A tyrosine sits in a surface loop of our target, a lipoyl-binding domain-containing protein from Actinomycetes. Its aromatic ring offers a face to pack against and a hydroxyl for hydrogen bonding. Our binder is an antibody Fv.

Here is the target: MVEVLFPMMTGDPQDQGVLTLWLVPDGDAVRPYQVLAEVTIDKFDAEINAPAAGVLTWHVQEGDEVAQGAVIATIA

And here is the starting design: VH: DVQLKQSGPGLVQPSQSLSITCTVSGFPLTKRAIHWVRQSPGKGLEWLGVIKAAGETNYNAAFISRLTISKDNSKSQVFFKMNSLQANDTGIYYCGRLDLDIPIPYWGQGTSVTVSS VL: DIQMTQTTSSLSASLGDRVTISCRASQDISGAVNWYQQKPDGTVKLLIYYASRLNSGVPSRFSGSGSGTDYSLTISNLEQEDIATYFCQQDYSTEWTFGGGTKLEIK

A model of the two together, with the target as the first chain:
Amino acid sequence: MVEVLFPMMTGDPQDQGVLTLWLVPDGDAVRPYQVLAEVTIDKFDAEINAPAAGVLTWHVQEGDEVAQGAVIATIA
Amino acid sequence: DVQLKQSGPGLVQPSQSLSITCTVSGFPLTKRAIHWVRQSPGKGLEWLGVIKAAGETNYNAAFISRLTISKDNSKSQVFFKMNSLQANDTGIYYCGRLDLDIPIPYWGQGTSVTVSS
Amino acid sequence: DIQMTQTTSSLSASLGDRVTISCRASQDISGAVNWYQQKPDGTVKLLIYYASRLNSGVPSRFSGSGSGTDYSLTISNLEQEDIATYFCQQDYSTEWTFGGGTKLEIK
């Protein structure tokens, strides 16, 4: 099982961002580097890449506030 | 339109460094990973590494000691630097862009690199 | 590393033929295989991803199939522009690997 984390995008680890869009449905198979989601913190946008192959399980929903470094999904 | 344009051909002396710049257009580097692949006569196609949208890198274990990939998002440039080149590093080096679930649908034109023996 | 094996290094065929190129992975990769075309001038393009999905702009005469460890690329109605070397590649692991390539020539 591999955790997918909200990236560290700012200099203050206490800053929270938002998961704005899932590009892969909950329960779908993914491959490494595949784009999983879009996230935003302050005015910075980023896309999250899969760290491994496996089945994706969402831990957060679109629109959720998420701390940097927090688990947003798992891949197994 | 998505384009990746690479710096020109390289002639490199043994043990010297190779530097290639991949200049992208049609997308922001904050949104897509950029992969590097080479083709050599002895080994065919080899994946060398990736710089992800958020800036984290992953390298082929065989190259990790001498390869650095970096980028400047504001200039839309990805930088490839490989040290200690030898004759078997001769080949064509490509940058390529991953798109969502499609591994490399967009490729640069390639940079021909010759390491004189 | 996951080894990708293309046992046929070169293949000769006639215009209009149906050609199948094979690729075997050293372990089950659950369809995580992609196919690339490299033209003689060095131009590389993606044809098929995730075993059977056709990349945008690729002619429908190209198709992919397979599962587990065994995969293939099929070219129906071979055309002159299909002279190229074809590579399979796995993206099941974080270290991508390519097959050795199959060079296709037209008789």

All the structures and binding changes we will see come from a computational model judging predicted interfaces, with nothing measured. Antibody residues are marked HC or LC, for heavy or light chain, and numbered sequentially along each chain. Unmarked residues belong to the target.

At the outset, both chains surround that tyrosine, Tyr33. The light chain also meets Arg31, while HC CDR1 reaches the strand carrying Glu47. Each candidate is built on the running best and compared with it.

We begin with LC N34A+Y50T. Of the two, the starting design and this candidate, the better predicted binder is the starting design. Originally, LC Tyr50 in CDR2 lies against Arg31, which LC Asn34 in CDR1 just grazes. Losing an aromatic ring beside an arginine may be costly, but the candidate cannot be placed reliably, so its contacts offer no explanation.

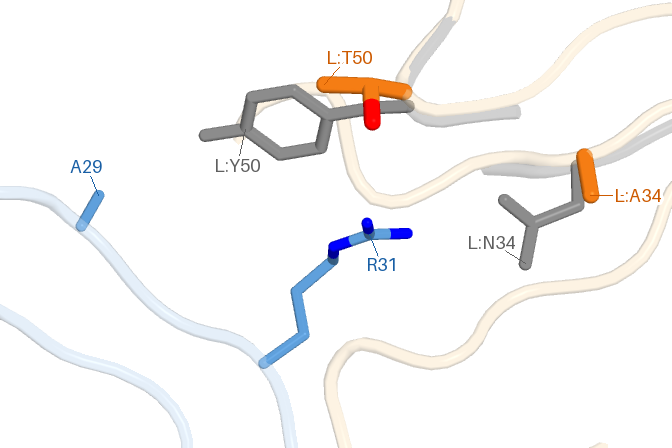
LC N34A+Y50T, laid onto the earlier pose near Ala29 and Arg31, with old side chains gray, new ones orange and target residues blue. These views use one predicted model apiece and draw its polar contacts as dashes; the text goes by what most predictions agree on, which may be fewer bonds.

Next comes HC A53G+L100G, and predicted binding is enhanced. In CDR3, HC Gly100 gives up the leucine's packing on Val35 but keeps the backbone hydrogen bond to it. In CDR2, HC Ala53 brushes Glu47 and Asn49, and the glycine brushes only Asn49. HC Lys31 gains a backbone hydrogen bond with Glu47. Perhaps smaller residues let the backbones settle together, though we cannot credit either mutation alone. This becomes the running best.

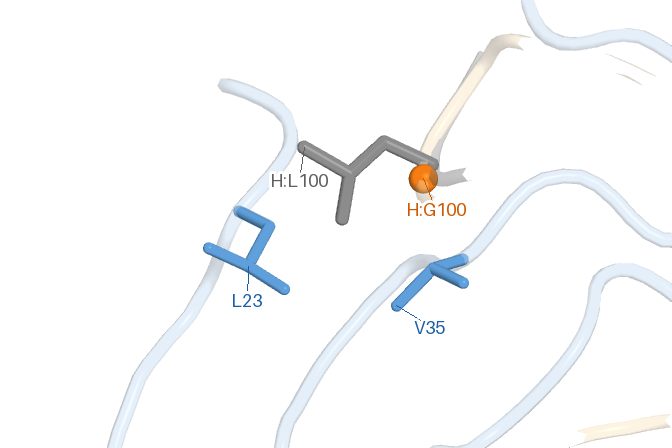
HC L100G with Leu23 and Val35.

Per the model, HC K31F+K52L probably enhances recognition of the target. In CDR1, HC Lys31 loses its salt bridge with Glu38 and its backbone bond with Glu47. The phenylalanine rests on Asp45 and Glu47, and neighboring HC Thr30 now makes that backbone bond. In CDR2, HC Leu52 keeps the lysine's contact with Asn49 and adds Tyr33. Even acidic side chains have nonpolar stems, which may explain why the hydrophobic pair suits this surface. We carry both forward.

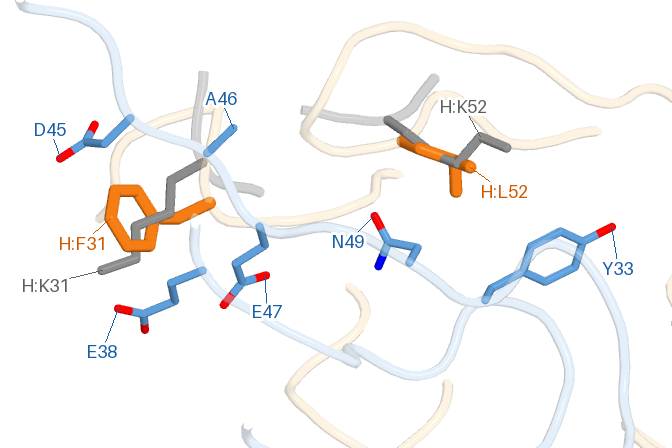
HC K31F+K52L with Tyr33, Glu38, Asp45, Glu47 and Asn49.

With HC V50I, computed affinity is roughly maintained. Valine and isoleucine both pack against Tyr33 from CDR2. HC Arg32 gains contact with Glu47, while HC Thr30 loses its hydrogen bonds and HC Leu52 leaves Tyr33. The extra carbon seems to buy nothing overall, and the valine stays.

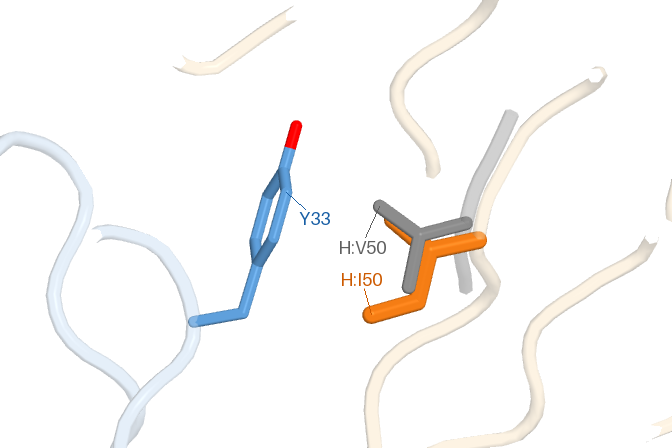
HC V50I with Tyr33.

Between the running best and HC R32I+D101L, the model prefers the running best by a wide margin. HC Arg32 in CDR1 pairs with Glu47, whereas isoleucine finds no lasting partner. In CDR3, HC Leu101 still touches Gln34 but lacks the aspartate's backbone hydrogen bond to Arg31. Stripping charges that face opposite charges is a plausible cause, though the two losses cannot be separated.

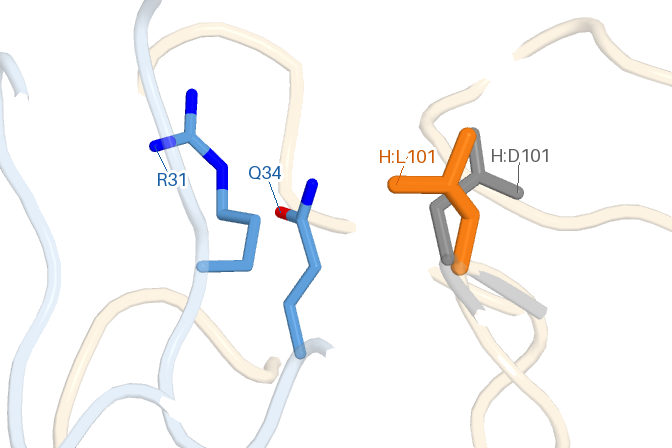
HC D101L with Arg31 and Gln34.

For HC L52S + LC T94G, predicted binding is greatly diminished. In the running best, HC Leu52 covers Tyr33 and Asn49, while LC Thr94 in CDR3 sits against Pro32 and makes a backbone hydrogen bond to Tyr33. Shrinking both may leave the tyrosine loop unsupported, but the model finds no dependable pose in which to check that.

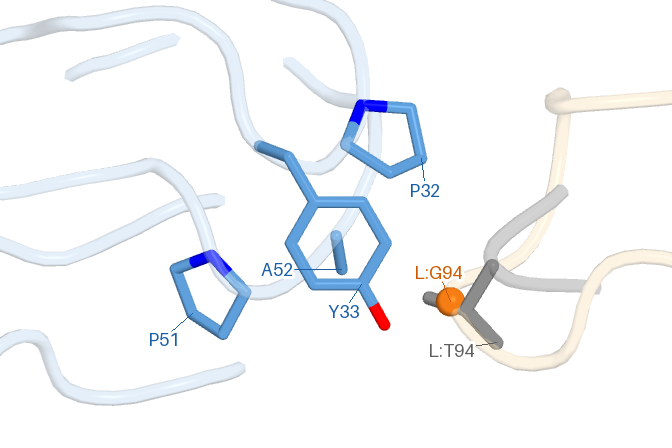
LC T94G with Pro32, Tyr33, Pro51 and Ala52.

According to the model, HC D101P probably impairs recognition. Proline retains both the backbone hydrogen bond to Arg31 and the packing on Gln34, so the contacts do not explain the drop. Like the leucine earlier, though, it removes a negative charge near Arg31.

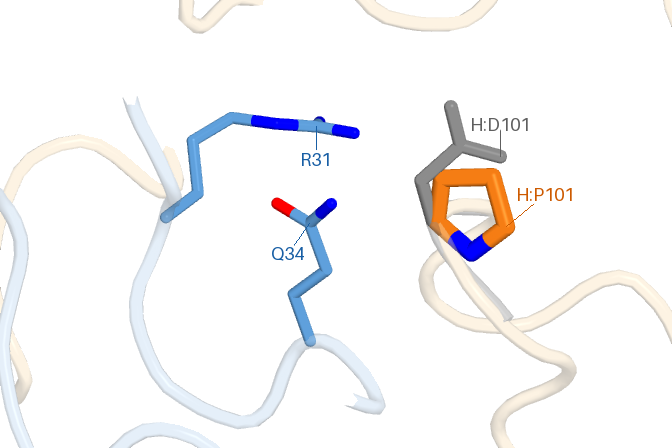
HC D101P with Arg31 and Gln34.

Now take HC G53Q, where computed affinity worsens sharply. In the running best, HC Gly53 makes a backbone hydrogen bond to Asn49. Glutamine bonds to both Glu47 and Asn49, yet HC Thr30 loses its bonds to the backbone of Asp45 and Glu47, and HC Phe31 comes off Glu47. The added side chain appears to pry CDR1 from the strand.

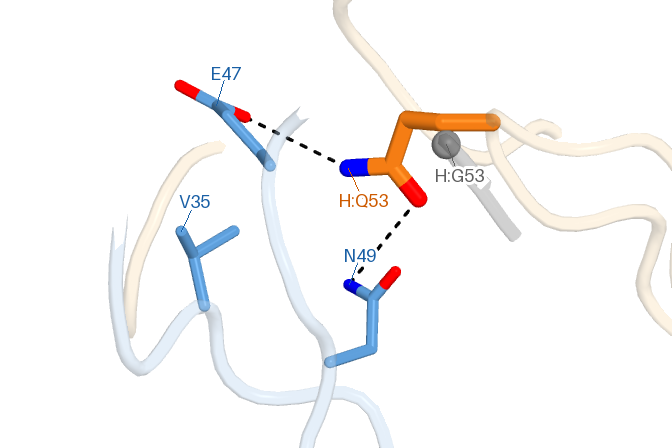
HC G53Q with Val35, Glu47 and Asn49.

Set HC F31Y+L52N against the running best, and the stronger predicted binder is the running best. HC Tyr31 adds a hydrogen bond to Glu38 and packs more widely than the phenylalanine. However, HC Asn52 loses Tyr33 and only skims Asn49, and HC Thr30's hydrogen bonds disappear. Those losses may outweigh the hydroxyl's gain.

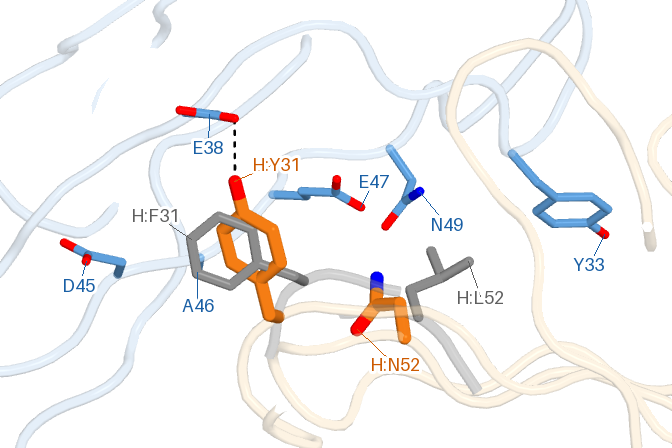
HC F31Y+L52N with Tyr33, Glu38, Asp45, Glu47 and Asn49.

In the mutant HC T30Y+G53L, modelled binding falls steeply. HC Tyr30 trades the threonine's hydrogen bonds and its contact with Ala46 for packing on Met9. HC Leu53 meets Pro7 and Ala46 but lacks the glycine's bond to Asn49. New hydrophobic contacts seem a poor substitute for close pairing with the strand.

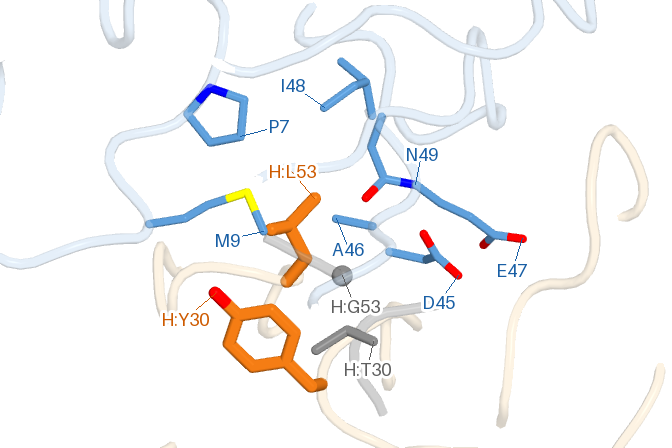
HC T30Y+G53L with Pro7, Met9, Asp45, Ala46, Glu47 and Asn49.

The model suggests that HC L98S probably improves recognition. This CDR3 leucine touches Tyr33, while serine has no persistent target contact. Elsewhere, HC Asp101 gains a salt bridge with Arg31, and HC Arg32 loses its own with Glu47. The benefit may be indirect, with a smaller residue letting CDR3 sit better against Arg31. This is our new running best.

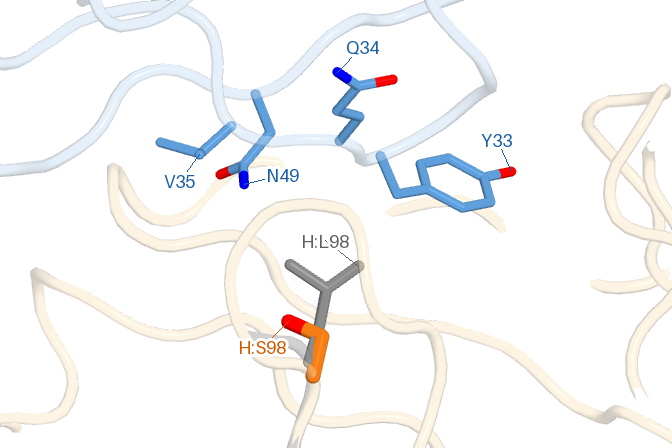
HC L98S with Tyr33, Gln34, Val35 and Asn49.

For HC N58F + LC T94L, predicted affinity holds about level. In CDR2, HC Phe58 loses the asparagine's hydrogen bond to Tyr33 but still packs there and reaches Pro51. LC Leu94 keeps the threonine's contacts and adds packing on Tyr33. Extra nonpolar contact may offset the lost bond, and we keep the running best.

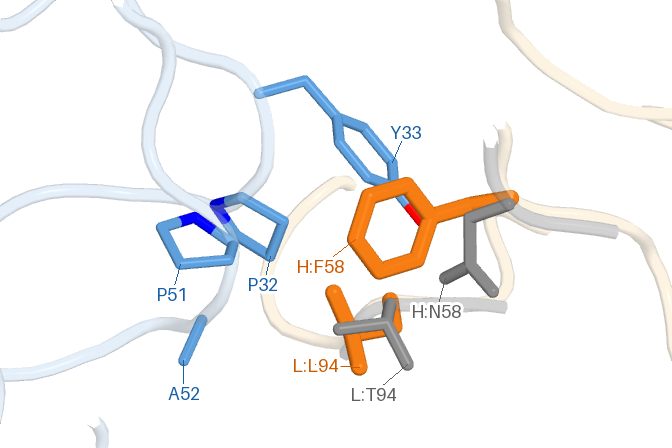
HC N58F + LC T94L with Pro32, Tyr33, Pro51 and Ala52.

Of the running best and HC G53R, the far better predicted binder is the running best. Arginine forms a salt bridge with Glu47, but the glycine's bond to Asn49 goes, along with HC Thr30's hold on Asp45, Ala46 and Glu47. As with glutamine and leucine, bulk here seems to disrupt the strand pairing, even with a complementary charge.

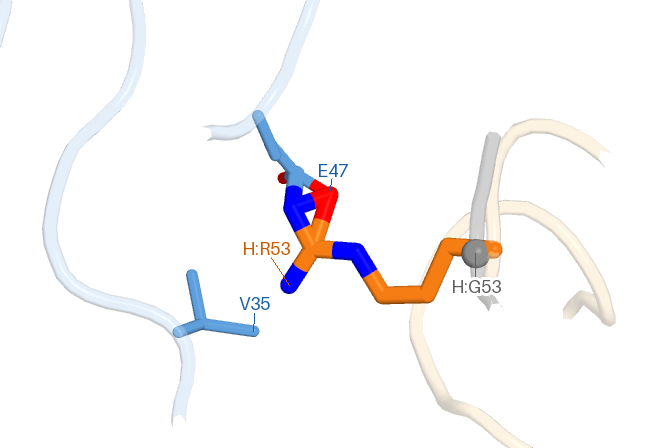
HC G53R with Val35 and Glu47, the old binder laid onto the new pose.

With LC Y92L, modelled binding is essentially preserved. Either residue at this CDR3 position makes only glancing contact with Pro32 and Ala53, which suggests a tolerant edge of the interface. HC Asp101 loses its salt bridge without evident cost. The running best stands.

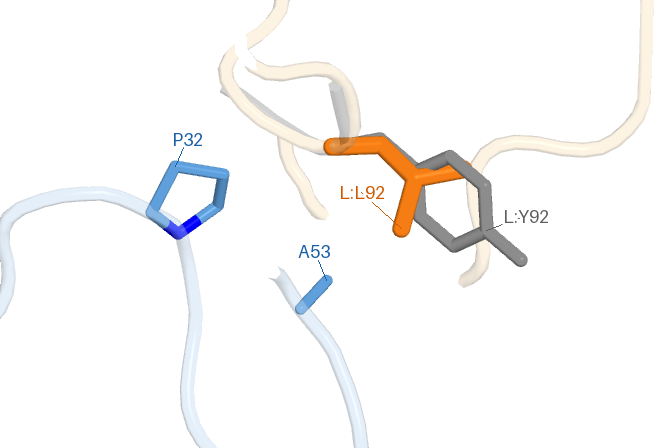
LC Y92L with Pro32 and Ala53.

Per the model, LC D91F probably impairs recognition severely. LC Asp91 in CDR3 forms a salt bridge with Arg31, and phenylalanine merely packs against it. HC Asp101 also loses its salt bridge and backbone bond to Arg31, and new contacts from LC Tyr92 do not compensate. The arginine apparently needs a countercharge here.

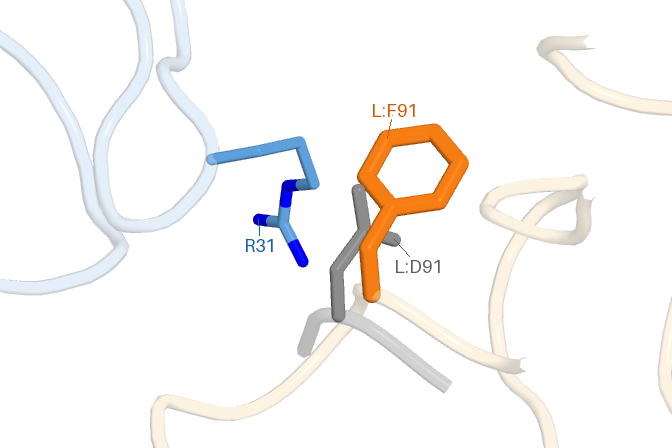
LC D91F with Arg31.

With HC T30W+L52F, computed affinity is much worse. HC Trp30 spreads over Met9, Phe44 and Ala46 and keeps the backbone bond with Glu47, but loses the threonine's bond to Asp45. HC Phe52 touches Tyr33 and Asn49 just as leucine does, while HC Gly53 loses its bond to Asn49. The larger rings may crowd the strand, though we cannot say which matters more.

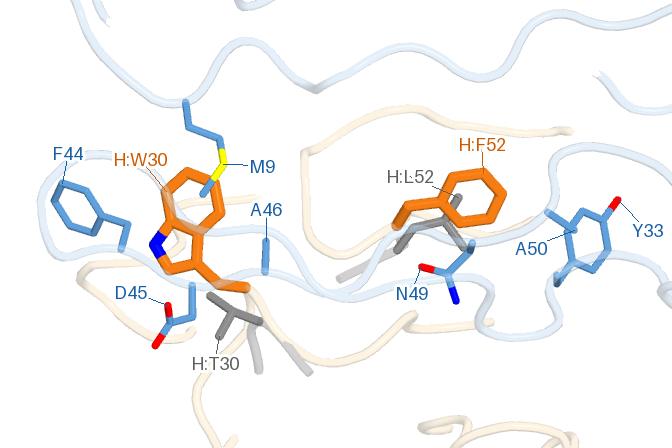
HC T30W+L52F with Met9, Tyr33, Phe44, Asp45, Ala46 and Asn49.

The overall best therefore carries HC K31F+K52L+A53G+L98S+L100G, with the light chain unchanged. It has a confidently modelled interface and is predicted to bind far better than the starting design.

Here is its sequence: VH: DVQLKQSGPGLVQPSQSLSITCTVSGFPLTFRAIHWVRQSPGKGLEWLGVILGAGETNYNAAFISRLTISKDNSKSQVFFKMNSLQANDTGIYYCGRSDGDIPIPYWGQGTSVTVSS VL: DIQMTQTTSSLSASLGDRVTISCRASQDISGAVNWYQQKPDGTVKLLIYYASRLNSGVPSRFSGSGSGTDYSLTISNLEQEDIATYFCQQDYSTEWTFGGGTKLEIK

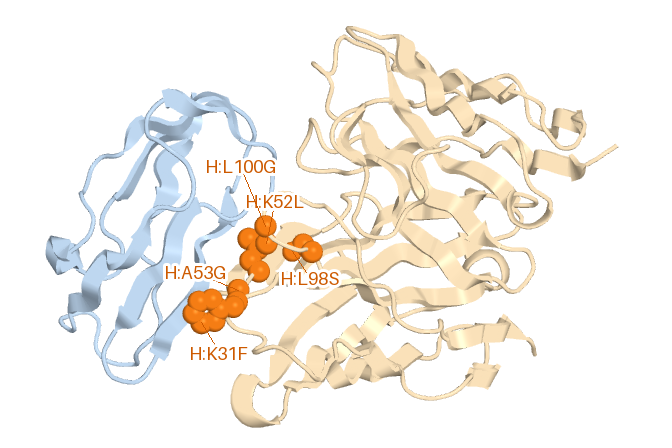
The whole final complex, with the target pale blue, the binder pale orange and side chains that differ from the start as orange spheres.

So what does this target want? Around Tyr33, the predictions favor a snug enclosure of HC His35, HC Trp47, HC Val50, HC Asn58 and LC Trp96, with LC Thr94 making a backbone hydrogen bond. A medium-sized hydrophobic residue at HC 52 suits both Tyr33 and Asn49. At Arg31, they favor negative charge from LC Asp91 and HC Asp101, with LC Tyr50 alongside.

Along the strand from Asp45 to Asn49, they favor close backbone contact, with a small hydrogen-bonding threonine at HC 30, phenylalanine at HC 31 and glycine at HC 53. In HC CDR3, small residues fit: serine at HC 98 and glycine at HC 100, whose backbone pairs with Val35.

The changes they disfavor are bulk at HC 53, neutralizing the aspartates near Arg31 and, on the evidence of paired mutations only, large rings at HC 30. On this surface, a new side-chain contact rarely appears to be worth the backbone hydrogen bonds it displaces.